# Review of a minibinder against archaeal ribosomal protein uL30

The target is archaeal large ribosomal subunit protein uL30: MFAVVRMRGTVDVHRKIKETLKMLRLHKRYHCVVIPDTPSYRGMLQVVKDYVAYGEINAETLALLLRLRGRLTGNRKLTDEYVKEKTGYETIEEFAKAVVEGKASLKDLPDLKPVFRLHPPRKGIKNIKWHYPRGNLGYHGEEINRLLYKMR

The starting binder, 93 residues long: EEYYDYDEEDYREMLRDIAIYAKFLRKLIRKGRREGDRKLLRKAKYYLRKLKRISRAFLAGEPNAYPILWDFLWEIEGFFEEEGEDFYEFYYQ

Folding the sequences together gives this model.
Amino acid sequence: MFAVVRMRGTVDVHRKIKETLKMLRLHKRYHCVVIPDTPSYRGMLQVVKDYVAYGEINAETLALLLRLRGRLTGNRKLTDEYVKEKTGYETIEEFAKAVVEGKASLKDLPDLKPVFRLHPPRKGIKNIKWHYPRGNLGYHGEEINRLLYKMR
Amino acid sequence: EEYYDYDEEDYREMLRDIAIYAKFLRKLIRKGRREGDRKLLRKAKYYLRKLKRISRAFLAGEPNAYPILWDFLWEIEGFFEEEGEDFYEFYYQ
């Protein structure tokens, strides 16, 4: 299960890259999506790898994103009450753990917007043109969780 | 509360966003007038006036103006969704 966050803006982006970012719903810098690890998504990530940071999201980070940045249709804030009503899980944290473990899906929340709108990372971006570990682009593995925390 | 460290691209993108969001709000104002939709017209005018005010603070370089504007643009998108609008199709035209 990947978190994918857009790290570069829209100026002079090649059409194929722009179309792939649009299909991922990564419309703006610092927008983040959480996607399953499939061959199709891996192929899309290769197309956009110079514009995004991605890696394996853990339950704690997914819970953090849902709690702080999770929005329903009309940008209503996600709540424990909504999660319990729709899924039976008592809290966002319990639901996030179930999602990462494969016992539930983000699609179990029908009104949840598929995109998390994050802030720029605290303490800035070291080098926007370089891939991890020298910069913030491309595959981060589990280090994506640290980047997402800085963007919470 | 920590300050965010914004770069030149952040500021340039925000300037473009201000213009695009304002343009879409004016489109909704014209729609509200054309269709006699007083609620849409009043809400779109409200958001446009507030966008102009918050944007002036950003353009003046006021502290914390960027995150306030960033969050306000998110609020405006919620309004677009409530009205059933596909803002991002417009955004990319």
């Amino acid at each position: 299960m990947f978190a994918v966050v857009r790290m570069r803006g829209t100026v002079d982006v090649h059409r194929k890259i722009k179309e792939t970012l649009k299909m991922l719903r990564l419309h703006k810098r610092y927008h983040c999506v959480v996607i399953p690890d499939t061959p199709s998504y891996r192929g899309m990530l290769q197309v956009v790898k110079d514009y995004v940071a991605y890696g394996e999201i853990n339950a704690e980070t997914l819970a953090l994103l849902l709690r702080l940045r999770g929005r329903l249709t009309g940008n209503r804030k996600l709540t424990d009450e909504y999660v319990k009503e729709k899924t039976g899980y008592e809290t966002i944290e319990e639901f996030a753990k179930a999602v990462v473990e494969g016992k539930a899906s983000l699609k179990d929340l029908p009104d949840l917007k598929p995109v998390f709108r994050l802030h720029p990372p605290r303490k800035g971006i070291k080098n926007i043109k370089w891939h991890y570990p020298r910069g913030n682009l491309g595959y981060h593995g589990e280090e994506i969780n640290r980047l997402l925390y800085k963007m919470r | 509360e920590e300050y965010y460290d914004y770069d030149e691209e952040d500021y340039r993108e925000m300037l473009r966003d201000i213009a695009i969001y304002a343009k879409f709000l004016r489109k909704l104002i014209r729609k509200g007038r054309r269709e006699g939709d007083r609620k849409l017209l009043r809400k779109a005018k409200y958001y446009l006036r507030k966008l102009k005010r918050i944007s002036r603070a950003f353009l003046a370089g006021e502290p914390n103006a960027y995150p306030i504007l960033w969050d306000f643009l998110w609020e405006i998108e919620g309004f677009f969704e409530e009205e059933g609008e596909d803002f991002y199709e417009f955004y990319y035209q």

The site is mostly loops and rich in basic side chains. The target's K22, H27, K28, R29 and Y30 face helices 1 and 4 of the binder. Its R69, R71, G74, N75, K113 and R117 face helix 3, while its loop from H119 to K126 runs toward the binder's N-terminal tail. All structures and binding effects here are computed, and none is measured. Edits are always to the binder, and each mutant is compared with the parent sequence, the best design up to that point.

Mutant 1. In silico, E82P should not appreciably alter affinity for the target. E82, in helix 3, only grazes the target's G74, and proline makes no lasting contact, so there is probably little to lose here. The parent sequence stays.

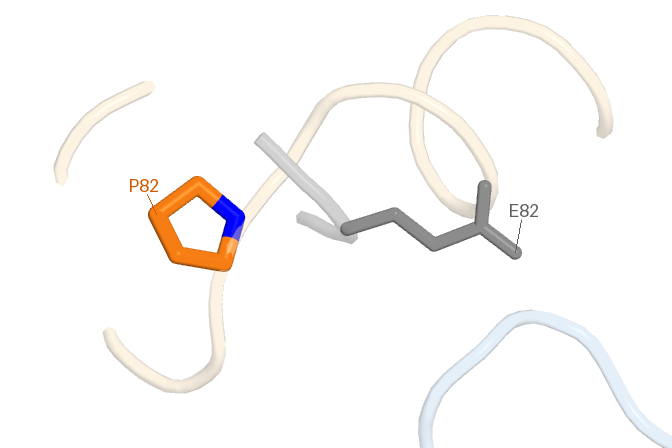
E82P, with the old binder laid onto the new pose and no target residue close enough to draw; close-ups show old side chains in gray, new ones in orange and target residues in blue. In every panel, a dashed line is a polar contact in that particular model; the discussion ignores those that don't recur across predictions.

Mutant 2. E9H/D71S greatly weakens predicted binding and is dropped. In the parent sequence, E9 of helix 1 forms a salt bridge with the target's R29 and a hydrogen bond to its G9 backbone, while D71 of helix 3 lies at the edge of the target's R69 and H119. The mutant cannot be placed reliably on the target. Removing negative charge opposite a basic surface is a plausible cause, but the two edits cannot be separated.

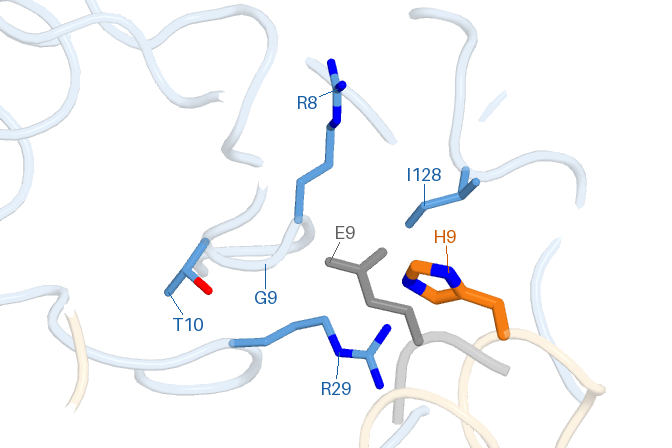
E9H near the target's R8, G9, T10 and R29.

Mutant 3. For W74D/E81D, both in helix 3, the predicted effect on binding is about neutral. W74 lies against the target's R71, N75 and R117, whereas aspartate gives up R71 and N75 and forms a salt bridge with R117. D81 keeps the salt bridge to the target's K113 and adds one to R117, but loses the hydrogen bond to the G74 backbone. New charge pairing may offset the lost aromatic surface. Neither edit is kept.

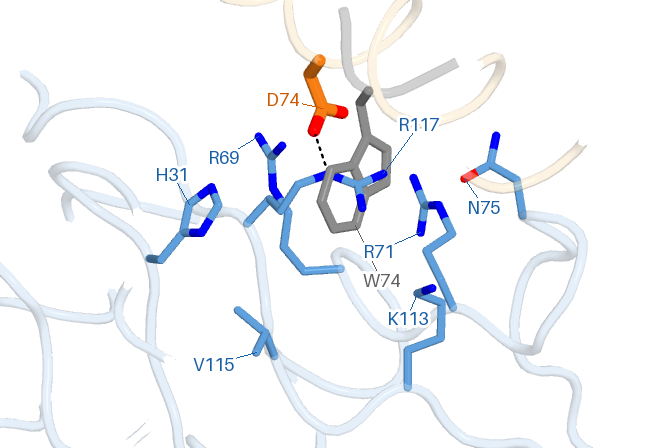
W74D among the target's R69, R71, N75, K113 and R117.

Mutant 4. The binder is changed by E9P, and what follows in the model is impaired binding. Again no dependable pose emerges, and the edit is dropped. Proline cannot reproduce glutamate's bonds to the target's R29 and G9, and it may also disturb helix 1. This single edit suggests that the glutamate matters in its own right.

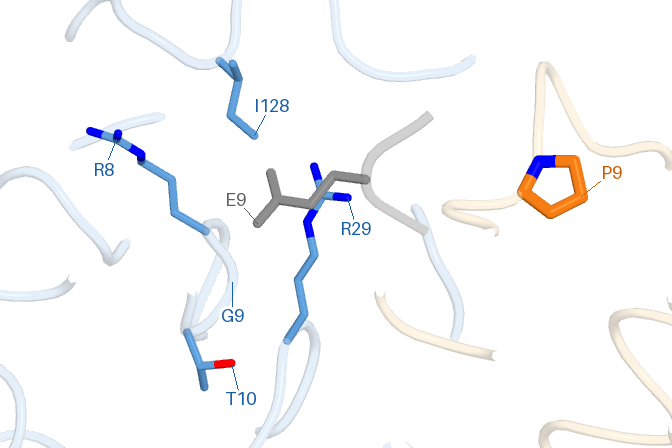
E9P laid onto the earlier design's pose, near the target's G9, T10 and R29.

Mutant 5. In silico, Y6P/D10L should lower affinity. Y6, in the tail, rests on the target's P120, a contact that proline loses. D10, in helix 1, forms a salt bridge with the target's R29 and a hydrogen bond with its Y30; leucine touches both but can make neither bond. The binder's E13 picks up R29, while its Y4 and D5 lose contacts with the target's loop. Either edit could be responsible, and both are discarded.

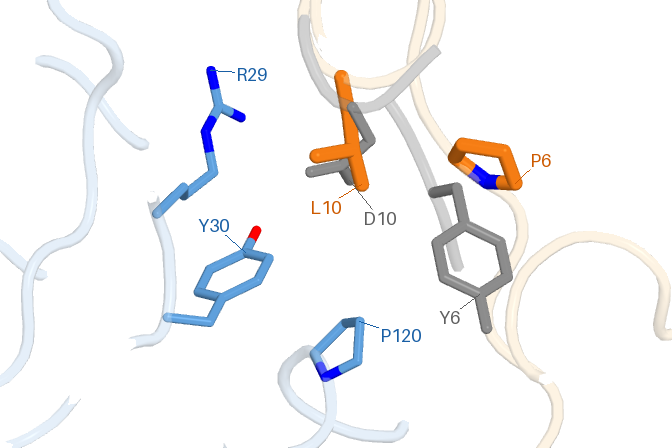
D10L and Y6P with the target's R29, Y30 and P120.

Mutant 6. E2Y leaves predicted binding essentially unchanged. E2, near the tip of the tail, hardly reaches the target's R122. Tyrosine lies against both R122 and K123 and hydrogen-bonds to the latter, but the binder's Y6 loses the target's P120. The tail may simply be exchanging one contact for another, and the edit is not kept.

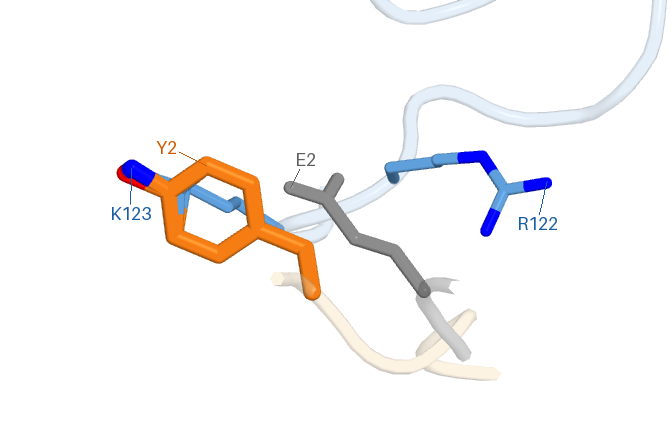
E2Y beside the target's R122 and K123, with the old binder laid onto the new pose.

Mutant 7. For Y4F, the computed effect on binding is about neutral. Y4 sits against the target's H119 and R122 and hydrogen-bonds to H119. Phenylalanine loses that bond, stays against both residues and also meets the target's P120. The hydroxyl appears dispensable, and the parent sequence stays.

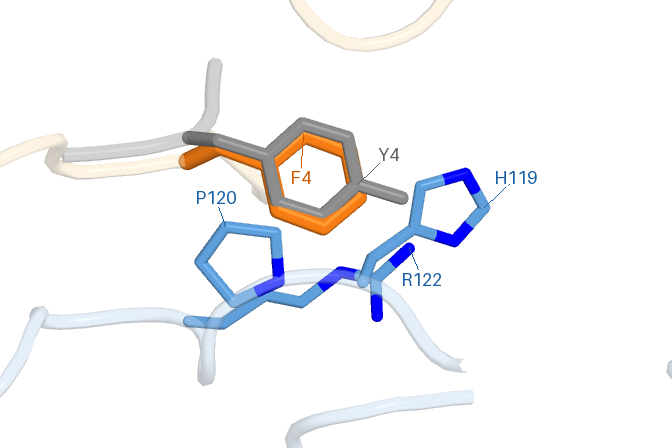
Y4F against the target's H119, P120 and R122.

Mutant 8. The binder is changed by K43R/E81D, with no net effect on modelled binding. Position 43, in helix 2, has no persistent target contact as lysine or arginine. D81 retains the salt bridge to the target's K113 but loses the hydrogen bond to G74, so either acid seems able to serve the lysine. Neither edit is carried forward.

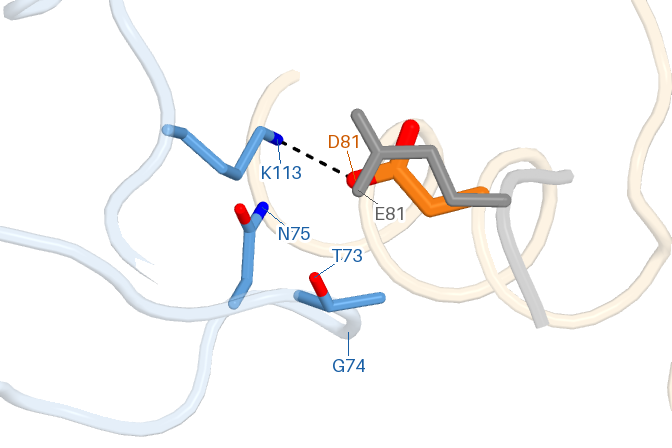
E81D near the target's T73, G74, N75 and K113.

Mutant 9. In silico, Y4P should raise affinity. Proline gives up tyrosine's contacts with the target's H119 and R122 and only brushes G124. Its neighbours take over: the binder's E2 meets the target's K123, and Y3 forms a backbone-to-backbone hydrogen bond with K123 and rests on G124, which D5 leaves. Proline restricts the backbone, so the gain may come from settling the tail in a better position. This mutant becomes the parent sequence.

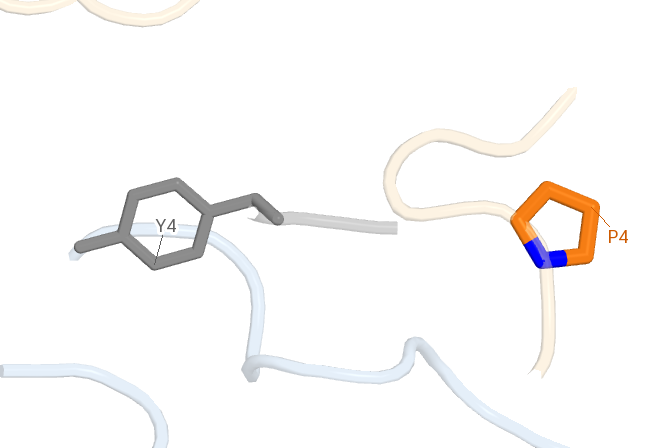
Y4P, with the old binder laid onto the new pose and no target residue close enough to draw.

Mutant 10. W70Y/W74E strengthens predicted binding. In helix 3, Y70 preserves tryptophan's hydrogen bonds to the target's R117 and L118, but now lies against L118 and H119 instead of Y30 and R117. W74 leans on the target's R69, R71, N75 and R117; glutamate forms salt bridges with R69 and R71, stays against R117 and keeps the backbone hydrogen bond to N75. An acid suits this arginine cluster, and glutamate's length may let it reach partners that aspartate misses in mutant 3. Neither edit is tested alone, and both enter the parent sequence.

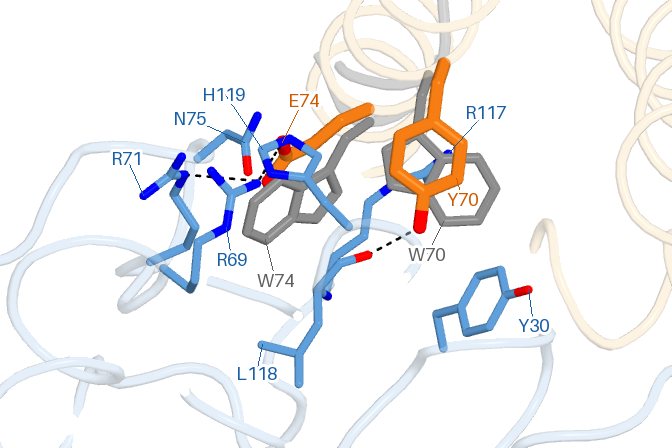
W70Y and W74E with the target's Y30, R69, R71, N75, R117, L118 and H119.

Mutant 11. For Y3F/E77S, the predicted effect on binding is strongly unfavorable. In the parent sequence, Y3 of the tail lies along the target's G124 and K126, and E77 of helix 3 forms salt bridges with the target's K28 and R117. The model finds no trustworthy placement for the mutant. Losing that acid seems chemically more drastic than losing a hydroxyl, though the pair does not establish this. Both edits are dropped.

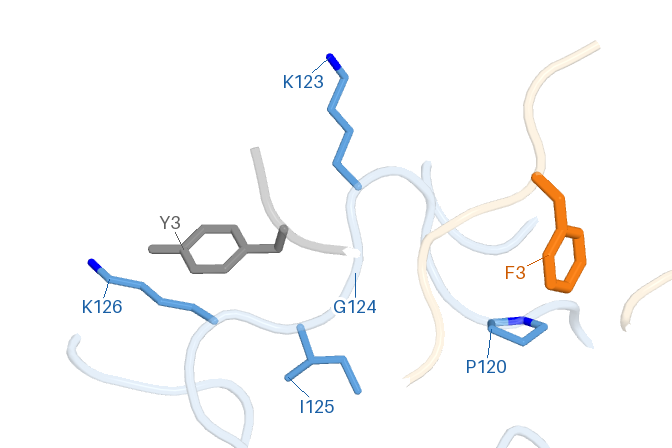
Y3F laid onto the earlier design's pose, near the target's K123, G124 and K126.

Mutant 12. The binder is changed by P67I/E81D, and the predicted result is enhanced binding. P67, in helix 3, has no stable target contact, whereas isoleucine puts a nonpolar side chain against the target's H119 and may also suit the helix better. D81 keeps the K113 salt bridge and this time nestles against the target's G74, hydrogen-bonding to its backbone. E81D appears in two neutral mutants, which hints at a role for I67, but those have a different parent, so the credit remains shared. Both edits join the parent sequence.

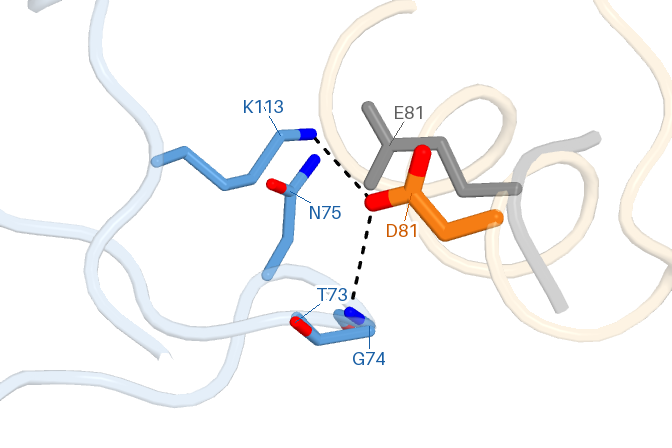
E81D with the target's T73, G74, N75 and K113.

Mutant 13. In silico, Y11R/L73E should lower affinity sharply. Position 11, in helix 1, has no regular target contact before or after. L73, in helix 3, only skims the target's R117, and glutamate gains a salt bridge with the target's K28. However, the pose shifts, and the binder loses the contacts of its Y3, Y6 and D7 with the target's K126, P120 and R29, respectively. The original side chains may support the binder's own fold. The mutant is discarded.

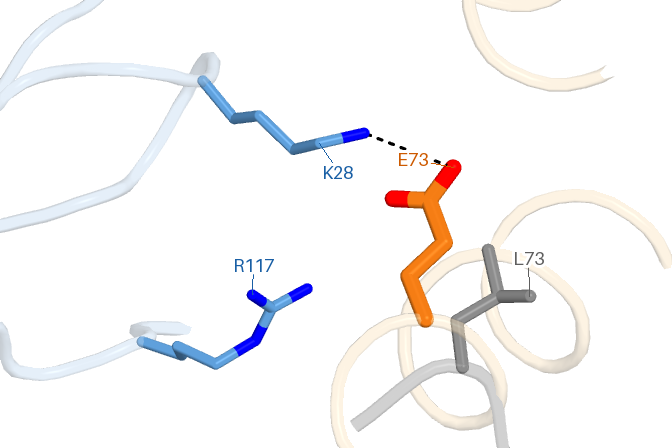
L73E with the target's K28 and R117.

Mutant 14. L73E/F79L greatly weakens predicted binding and is also discarded. E73 again pairs with the target's K28, while position 79, in helix 3, stays off the interface. The binder's Y3 and Y6 again lose their tail contacts, though other contacts form along helix 3. These exchanges do not readily explain so large a drop. L73E is the common suspect in this mutant and the previous one, perhaps because it replaces a structural leucine with a charge, but it is never tested alone.

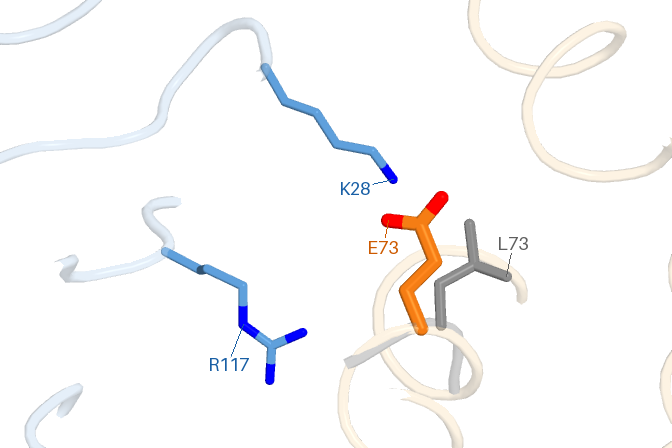
L73E near the target's K28 and R117.

Mutant 15. For Y92L, the computed effect on binding is about neutral. Y92, in helix 4, lies against the target's K22 and H27 and hydrogen-bonds to H27. Leucine covers the same residues without hydrogen bonding, which suggests that nonpolar bulk is enough here. The parent sequence keeps Y92.

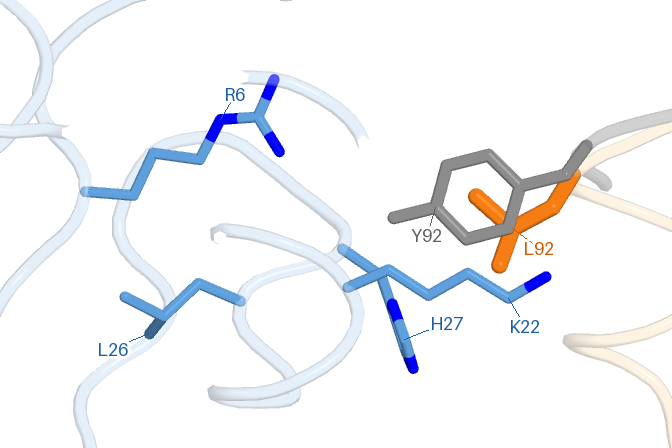
Y92L with the target's K22, L26 and H27.

Mutant 16. The binder is changed by D81S, and what follows is a large predicted loss of binding. Serine is short and uncharged, and it scarcely reaches the target's G74 and K113, forfeiting both the hydrogen bond and the salt bridge. Since glutamate and aspartate both serve here, negative charge is the likely requirement. The edit is dropped.

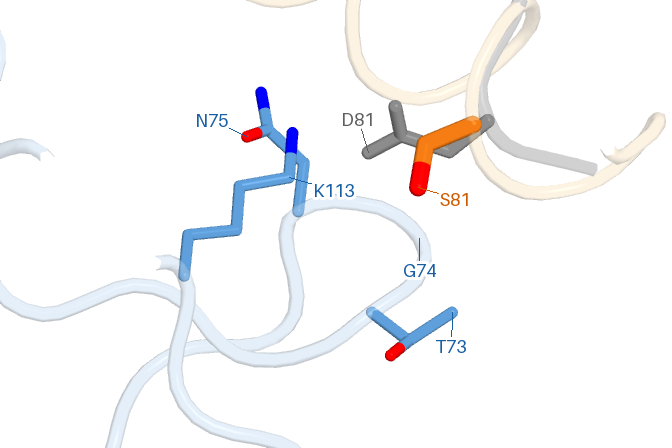
D81S near the target's T73, G74, N75 and K113.

The best design overall is mutant 12, which carries Y4P/P67I/W70Y/W74E/E81D. It is predicted to bind far better than the starting binder, with a confidently modelled interface.

Its sequence is: EEYPDYDEEDYREMLRDIAIYAKFLRKLIRKGRREGDRKLLRKAKYYLRKLKRISRAFLAGEPNAYIILYDFLEEIEGFFDEEGEDFYEFYYQ

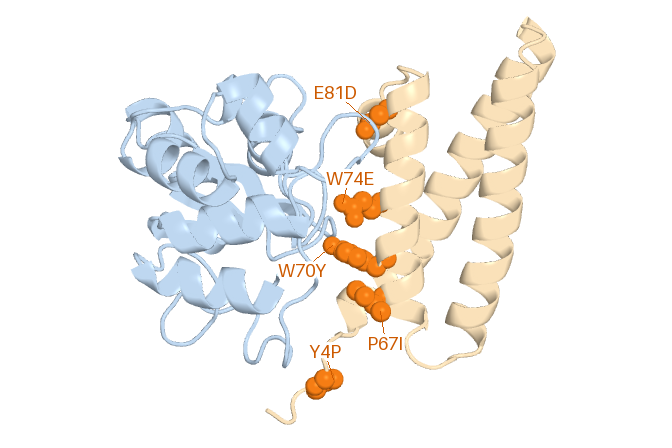
The whole final complex, with the target in pale blue, the binder in pale orange and side chains that differ from the start as orange spheres.

The predictions favor a binder that meets this basic surface with well-placed acids. Single edits support E9, opposite the target's R29 and G9, and an acid at position 81, opposite its K113 and G74. Paired edits are consistent with roles for D10 at the target's R29 and Y30, E74 at its R69 and R71, and E77 at its R117. The binder's D7, D17 and E89 also form salt bridges but are untested.

Around those charges, the favored design sets I67 and Y70 against the target's R117 to P120 stretch, and a proline at position 4 that seems to position the tail. Position 92 accepts tyrosine or leucine against the target's K22 and H27. The predictions argue against removing the interface acids, and against assuming that any added contact helps: E2Y gains contacts to no benefit, and both mutants carrying L73E fare far worse despite a new salt bridge. Hydrophobic binder residues with little or no target contact, such as Y11, L73 and F79, are best changed with caution.